The target was bis(5'-nucleosyl)-tetraphosphatase (symmetrical), from Eubacteriaceae.

Target sequence: MNVAEIQKKLKKELKPKRYEHTLNVVDSALKLAEIYPCDPNKVKLAALLHDCAKNYSDAKLLETAERHYLNVDEITRREPQLLHGPVGAVVARTEYGIENKEILGAIKYHTTGRKNMSVLEKIIYLADFIEPGRSYPGVDKLRKMAFENLDDAMIQALTNTIRYISGIGGLIHERTVSARNYLILEKMDREKNEKE

Starting binder: QNLEGLSESEKAFVEFEEKVEKLRKKAKKKGLKSFSEEDEKELEDVRKAYVYFKANSSDEIVAETLGFMMESALLDLDDELED

Modelled complex:
Amino acid sequence: MNVAEIQKKLKKELKPKRYEHTLNVVDSALKLAEIYPCDPNKVKLAALLHDCAKNYSDAKLLETAERHYLNVDEITRREPQLLHGPVGAVVARTEYGIENKEILGAIKYHTTGRKNMSVLEKIIYLADFIEPGRSYPGVDKLRKMAFENLDDAMIQALTNTIRYISGIGGLIHERTVSARNYLILEKMDREKNEKE
Amino acid sequence: QNLEGLSESEKAFVEFEEKVEKLRKKAKKKGLKSFSEEDEKELEDVRKAYVYFKANSSDEIVAETLGFMMESALLDLDDELED
Repeated sequence: MNVAEIQKKLKKELKPKRYEHTLNVVDSALKLAEIYPCDPNKVKLAALLHDCAKNYSDAKLLETAERHYLNVDEITRREPQLLHGPVGAVVARTEYGIENKEILGAIKYHTTGRKNMSVLEKIIYLADFIEPGRSYPGVDKLRKMAFENLDDAMIQALTNTIRYISGIGGLIHERTVSARNYLILEKMDREKNEKE
Repeated sequence: QNLEGLSESEKAFVEFEEKVEKLRKKAKKKGLKSFSEEDEKELEDVRKAYVYFKANSSDEIVAETLGFMMESALLDLDDELED
């Protein structure tokens, strides 16, 4: 399936504002890929398809996850909308013909992050926060950080998410914590090696 | 949700999230035409609450955290209103 066919199908499947958000994520992801070397074709495909399962009902998310043997933890059973990343990777493969594991991984983990994210996965995660349609207070500060240092922006975005969920007494997904800690440990190791 | 020990901003956000989720679920199950006058008022109120939050936020860390999630919740709600 080529990019034009994918865009046509997505425009039909997604609501108008969701499709506009998707195109905005593509724009920010491609701009990040100019600074942090990553295949622009993979970036475009992962960004285009990151929300492709967003219109699925809770029942359809769970059914799709079961049919494809996805691991559904206790938190996710209570909050099936968390499955739109993992189910989105399945939908991208089965409905859109994406076979590249890097693209599928970036779709799968775009909602939570994960331990040891690739450059592609970091770009897609962060583009959702900074896309040009975002107007929340402080978004321009995060945009500036993203274009200066990818890992620092990732740590900030993951930290903000953990603060929010913790502040409202919600359940923090273990992958988000692991994603943040992995980046901090890499930073600590890099600083230690520079001093040696 | 349990609001004990939350700041005023956190309490307001929890209430915002509950209202948005209630409206989203109703729209998803029964369609926008099922909205009463009270539902329409609540929809207007959550949209106004976000506009007010953007205009009046003074704590950058809290504003950055809440703002992204509030904006995302409204986008999720809009998915159900665009029938």

Every structure and outcome here was computed, and none was measured.

The first round combined E10H, F13M and Y50E, and predicted affinity decreased. The binder's F13 had rested against target Y164 and I168, whereas methionine only grazed I168. H10 brushed target G167, and E50 gave up the tyrosine's faint contact with target S135 and Y136. Thinner hydrophobic packing was a plausible cause, and the starting design remained the reference, the best so far.

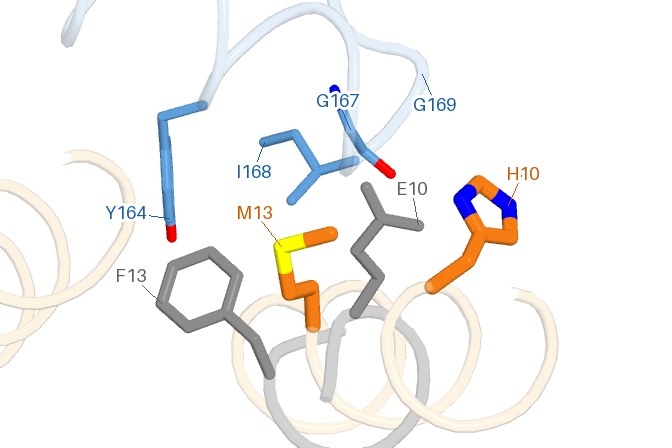
F13M and E10H near target Y164, G167 and I168, with old side chains in gray, new ones in orange and target residues in blue. Each close-up shows one of several predicted models, with close polar atoms joined by dashes; the text goes by what most predictions agree on, which may be fewer bonds.

Round two brought D45K, T65V and M69P, and the design ranked better. On helix 3, V65 kept the threonine's contact with target Y164 and added R163, while P69 lay against Y164 as methionine had. Replacing a hydroxyl with a methyl may have suited that aromatic surface, though the mutations were not tested separately. Position 45, on helix 2, made no lasting contact either way. All three were carried forward as the new reference.

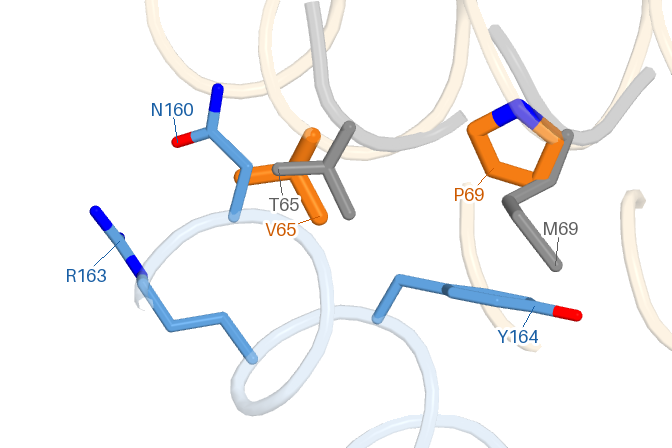
T65V and M69P beside target N160, R163 and Y164.

With E38K, F53L and S72K in round three, predicted affinity decreased. The binder's F53 had covered target P137, which the smaller leucine hardly reached. K72 lost the serine's hydrogen bond to target R134, and position 38 stayed clear of the target. Two interactions had weakened at once, and the reference was kept.

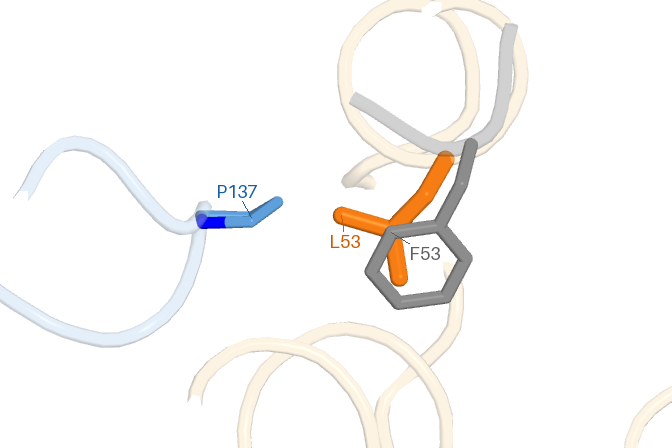
F53L next to target P137.

Round four, F53H, L66M and E71Y, ranked far worse. The complex could not be modelled reliably, so only the old contacts offered clues. F53 had met target P137, and L66 had skimmed Y164. Binder E71 had formed a salt bridge with target R134 and hydrogen bonds to the S135 side chain and the backbone of S135 and Y136. A bulky, neutral tyrosine would be unlikely to reproduce that network.

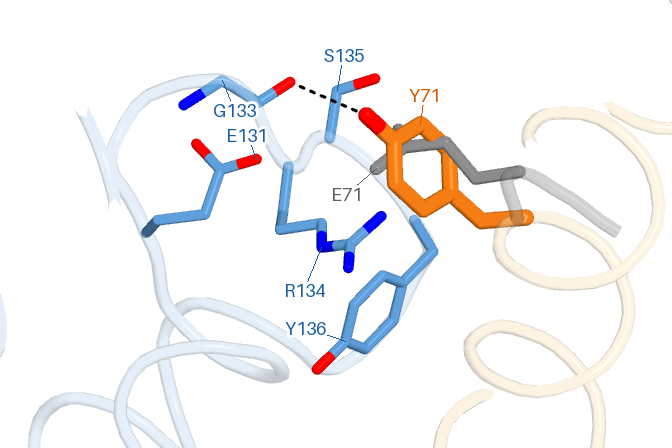
E71Y at the target loop containing R134, S135 and Y136.

Round five took E38K and F53L alone, and the pair ranked worse. L53 no longer held target P137, and contacts faded elsewhere, including binder F13 with target I168 and binder S72 with target R134. The setback in round three therefore had not required S72K. Since position 38 touched nothing, F53L was the likelier cause.

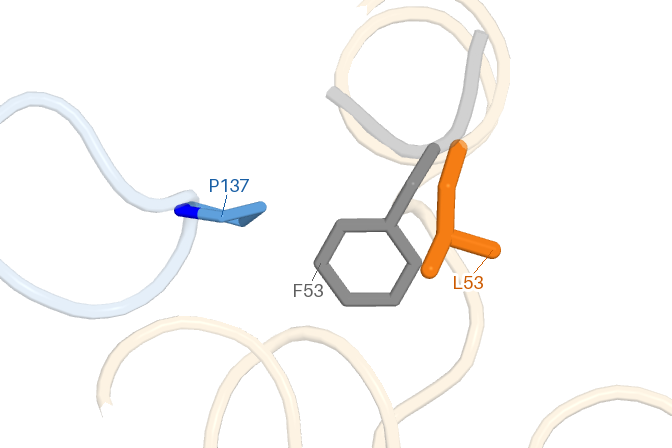
F53L and target P137.

A49G and E64D followed in round six, and predicted affinity decreased sharply. No dependable binding arrangement emerged. Binder A49 had been out of contact, but E64 had made a salt bridge with target K141 and a backbone hydrogen bond to N160. Aspartate keeps the charge on a shorter arm, which may have fitted poorly, while glycine can loosen a helix.

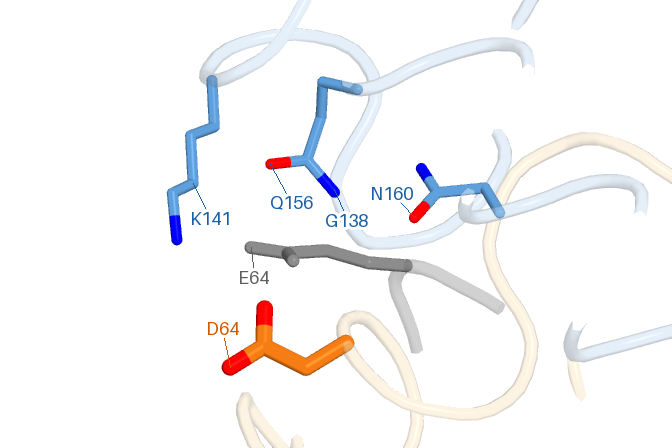
E64D among target G138, K141 and N160.

In round seven, A63R, L75D and D79R ranked far worse. The model could not place the binder with confidence. In the reference, A63 sat against target P137, L75 lay across K17, R18 and H21, and D79 paired with R18. The mutations removed a hydrophobic contact, put a positive charge where an acid had met arginine, and enlarged a small interface residue, and any of these could have hurt.

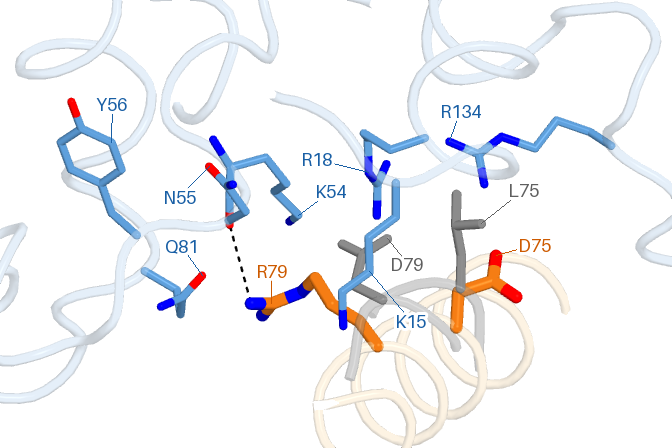
D79R and L75D near target K15, R18, K54 and R134.

Round eight introduced E10V, E71Y and S72Y, and predicted affinity decreased steeply. The binder's position was again uncertain. E10 had touched target G167, while E71 and S72 had both engaged target R134. Neighbouring tyrosines probably crowded that loop, besides removing the carboxylate that had gripped it.

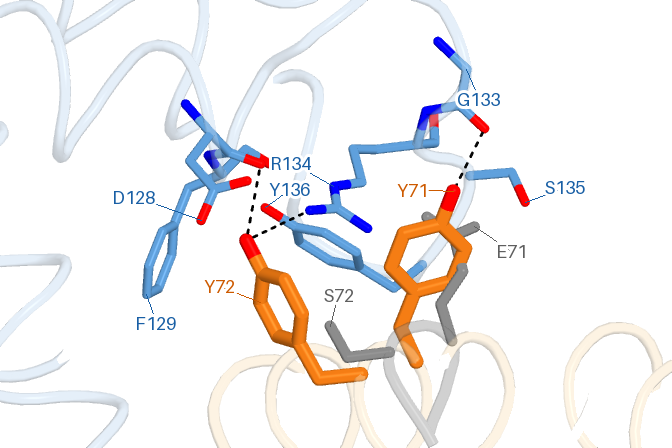
E71Y and S72Y beside target F129, R134, S135 and Y136.

The ninth round, with Y50F, F68M and L75D, also ranked far worse. It yielded no trustworthy complex. Binder Y50 had been marginal, but F68 had nestled among target F129, R134 and Y136, where flexible methionine might poorly replace a flat ring. L75D had now appeared in two large declines, hinting that the basic patch around target K17 and R18 also needed a nonpolar partner.

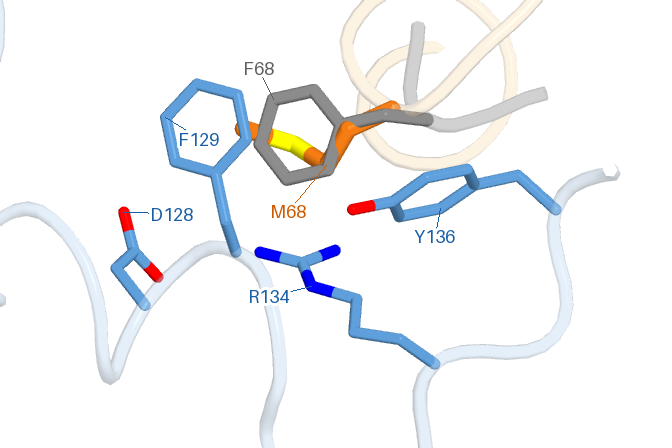
F68M among target D128, F129, R134 and Y136.

For F13M, F53L and P69T in round ten, the decrease in predicted affinity was large. M13 still met target Y164 and I168, and T69 still met Y164, but L53 only brushed P137. Binder E10 left target G167, while binder K28 gained a salt bridge with target D58. These modest changes did not explain the size of the drop.

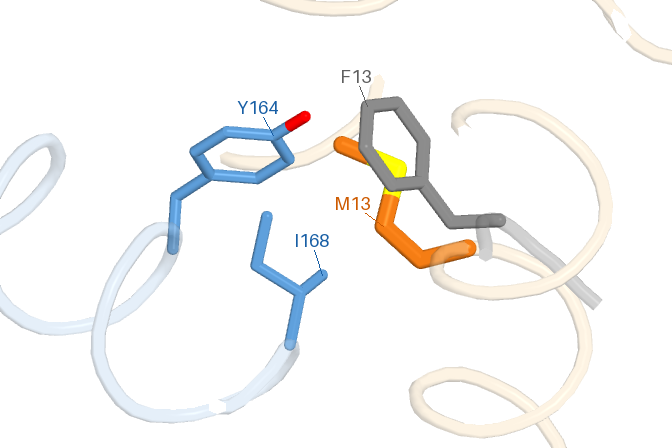
F13M against target Y164 and I168.

Round eleven tried E71L, S72D and D83G, which ranked far worse. No reliable placement was found. Leucine could supply none of the side-chain hydrogen bonds or charge that E71 had offered the target's R134 to Y136 loop. The serine bonded to R134 was also replaced, while the terminal D83 had only grazed target K15. E71 was the leading suspect, although it was never mutated alone.

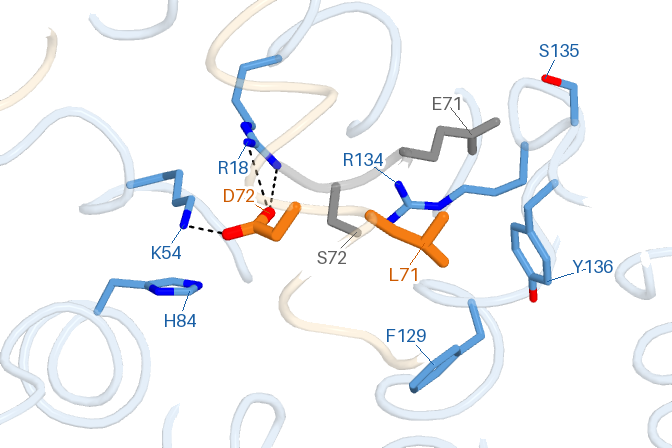
E71L and S72D near target R134, S135 and Y136.

In round twelve, V46I, A49G and S72K increased predicted affinity. Neither helix 2 position touched the target before or after, and K72 traded the serine's hydrogen bond for a glancing contact with target R134. Elsewhere, binder K28 paired with target D58 and binder E64 met G138, while binder E10 and V14 lost their contacts. The contacts gave no clear reason for the gain, but A49G and S72K were evidently tolerable in this combination. All three mutations entered the reference.

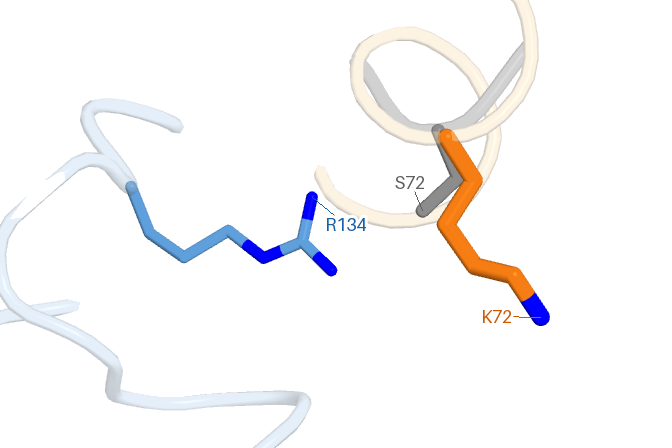
S72K beside target R134.

V14A, E15K and E64D made up round thirteen, and the result ranked far worse. The binder's positions 14 and 15, on helix 1, were out of contact throughout. E64 had lain against target G138, whereas D64 formed a salt bridge with K141, so the contacts did not account for the decline. E64D was shared with round six, which cast suspicion on it without isolating it.

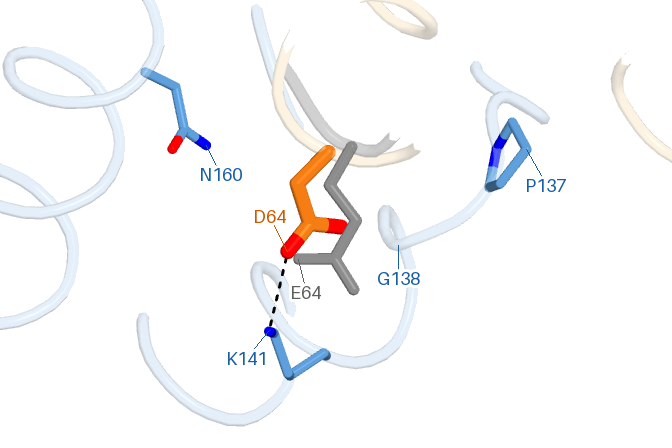
E64D near target P137, G138, K141 and N160.

Predicted affinity decreased greatly in round fourteen, with V65H, G67F and K72E. The modelled complex was too uncertain to interpret. Binder V65 had fitted against target N160, R163 and Y164, G67 had lain close to Y136 and P137, and K72 had skimmed R134. Rings at positions 65 and 67 may simply have been too large for this face of helix 3.

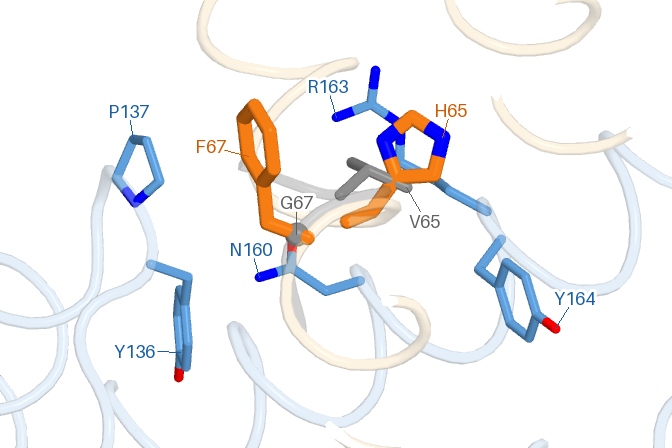
V65H and G67F facing target Y136, P137, N160, R163 and Y164.

Round fifteen paired K25E with D39S, and it ranked better. Neither binder position contacted the target before or after, yet helix 1 changed partners. F13 left target Y164 and I168, while E8 and A12 arrived at P137. Binder K28 lost its salt bridge to target D58, and binder E38 came near that like charge. The benefit seemed indirect, perhaps arising from a different arrangement of the helices. Both mutations were adopted into the reference.

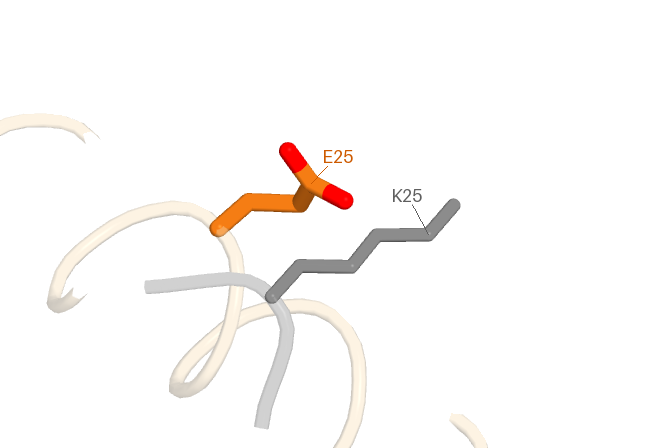
K25E, with the old binder laid onto the new pose and no target residue near enough to draw.

A12D and D78N, in round sixteen, left predicted affinity essentially unchanged. D12 touched target P137 as alanine had, and N78 stayed against target K17 without the former salt bridge. That charge pair appeared dispensable, unless other changes, such as a new backbone hydrogen bond from binder E64 to target N160, offset its loss. The reference stood.

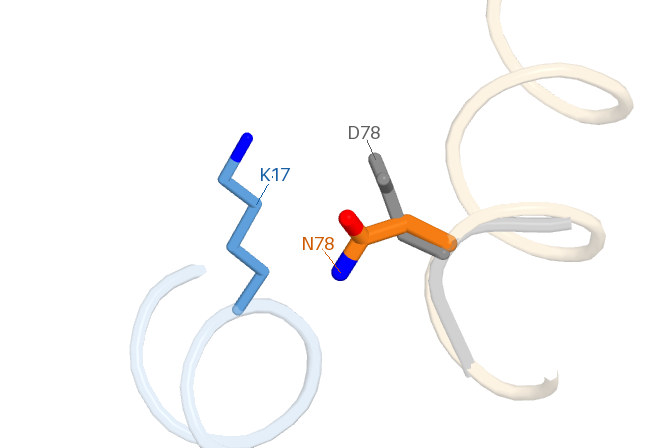
D78N next to target K17.

With A63W and D76Y, round seventeen ranked worse. W63 kept the alanine's contact with target P137. Y76 leaned on target R18 and K54 and hydrogen-bonded to D51, but gave up the aspartate's salt bridges to both basic residues. Binder L75 also slipped off R18. New helix 2 contacts with target S57 and D58 apparently did not compensate, suggesting that charge served position 76 better than bulk.

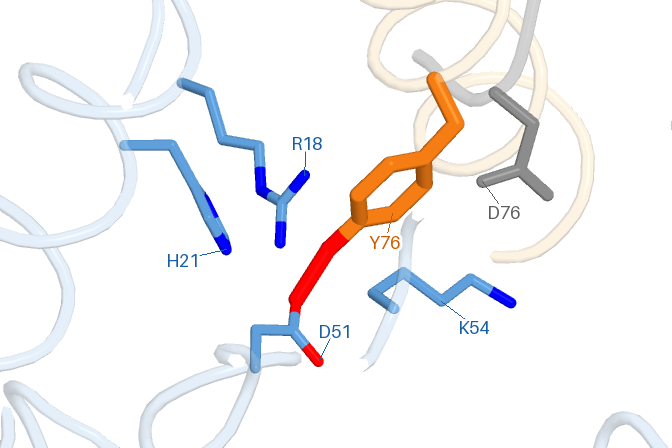
D76Y among target R18, H21, D51 and K54.

Round eighteen combined E8D, L66K and L75I, and predicted affinity decreased markedly. The binder shifted on the target. The shorter D8 lost target P137, and K66 kept touching Y164 but brought a charge to a hydrophobic contact. I75 retained only H21 of the leucine's partners, losing K17 and R18, so shape seemed to matter there as well as hydrophobicity.

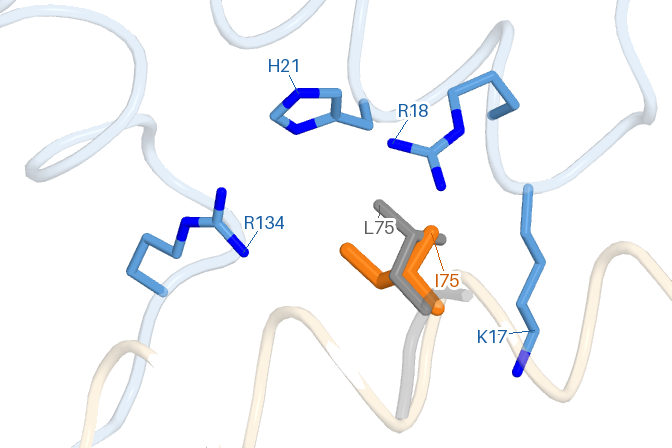
L75I beside target K17, R18, H21 and R134.

The best design overall came from round fifteen. It carried K25E, D39S, D45K, V46I, A49G, T65V, M69P and S72K, and ranked far better than the start, with a confidently predicted interface.

Final binder: QNLEGLSESEKAFVEFEEKVEKLREKAKKKGLKSFSEESEKELEKIRKGYVYFKANSSDEIVAEVLGFPMEKALLDLDDELED

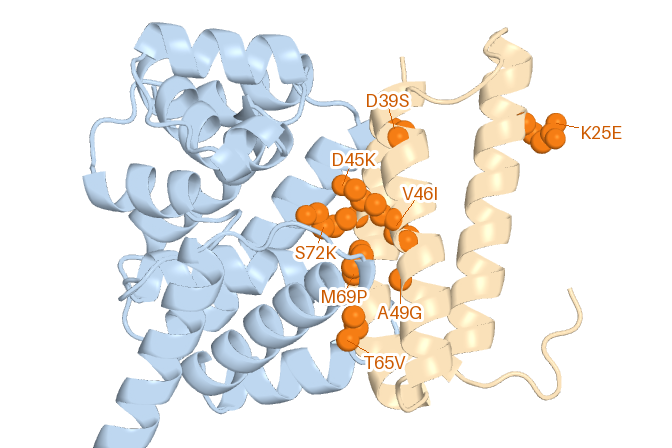
The whole final complex, with the target in pale blue, the binder in pale orange and the side chains that differ from the start as orange spheres.

Taken together, the predictions favored an interface built on binder helix 3, though mutations always came in groups and each preference remained an inference. At its centre, they favored glutamate at 71 to hydrogen-bond with target S135 and Y136, and an aromatic F68 against target F129, R134 and Y136. Target Y164 was best served by nonpolar V65, L66 and P69, joined by F53, which had moved there from P137. Helix 2 also supplied K45, which in the final model paired with target E79.

Around the target's basic residues, the predictions favored leucine at 75 across K17, R18 and H21, with acids at 76 for R18 and K54, at 79 for R18, and at 60 and 64 for K141. The charge at 78 and the hydrogen bond at 72 looked less important.

Designs ranked worse when they replaced E71, F68 or L75, shrank F53 or E64, removed the acid at 76 or 79, or put bulky residues at 63, 65 or 67. What the predictions favored was preserving that core while exploring positions outside the interface, where some of the gains had arisen.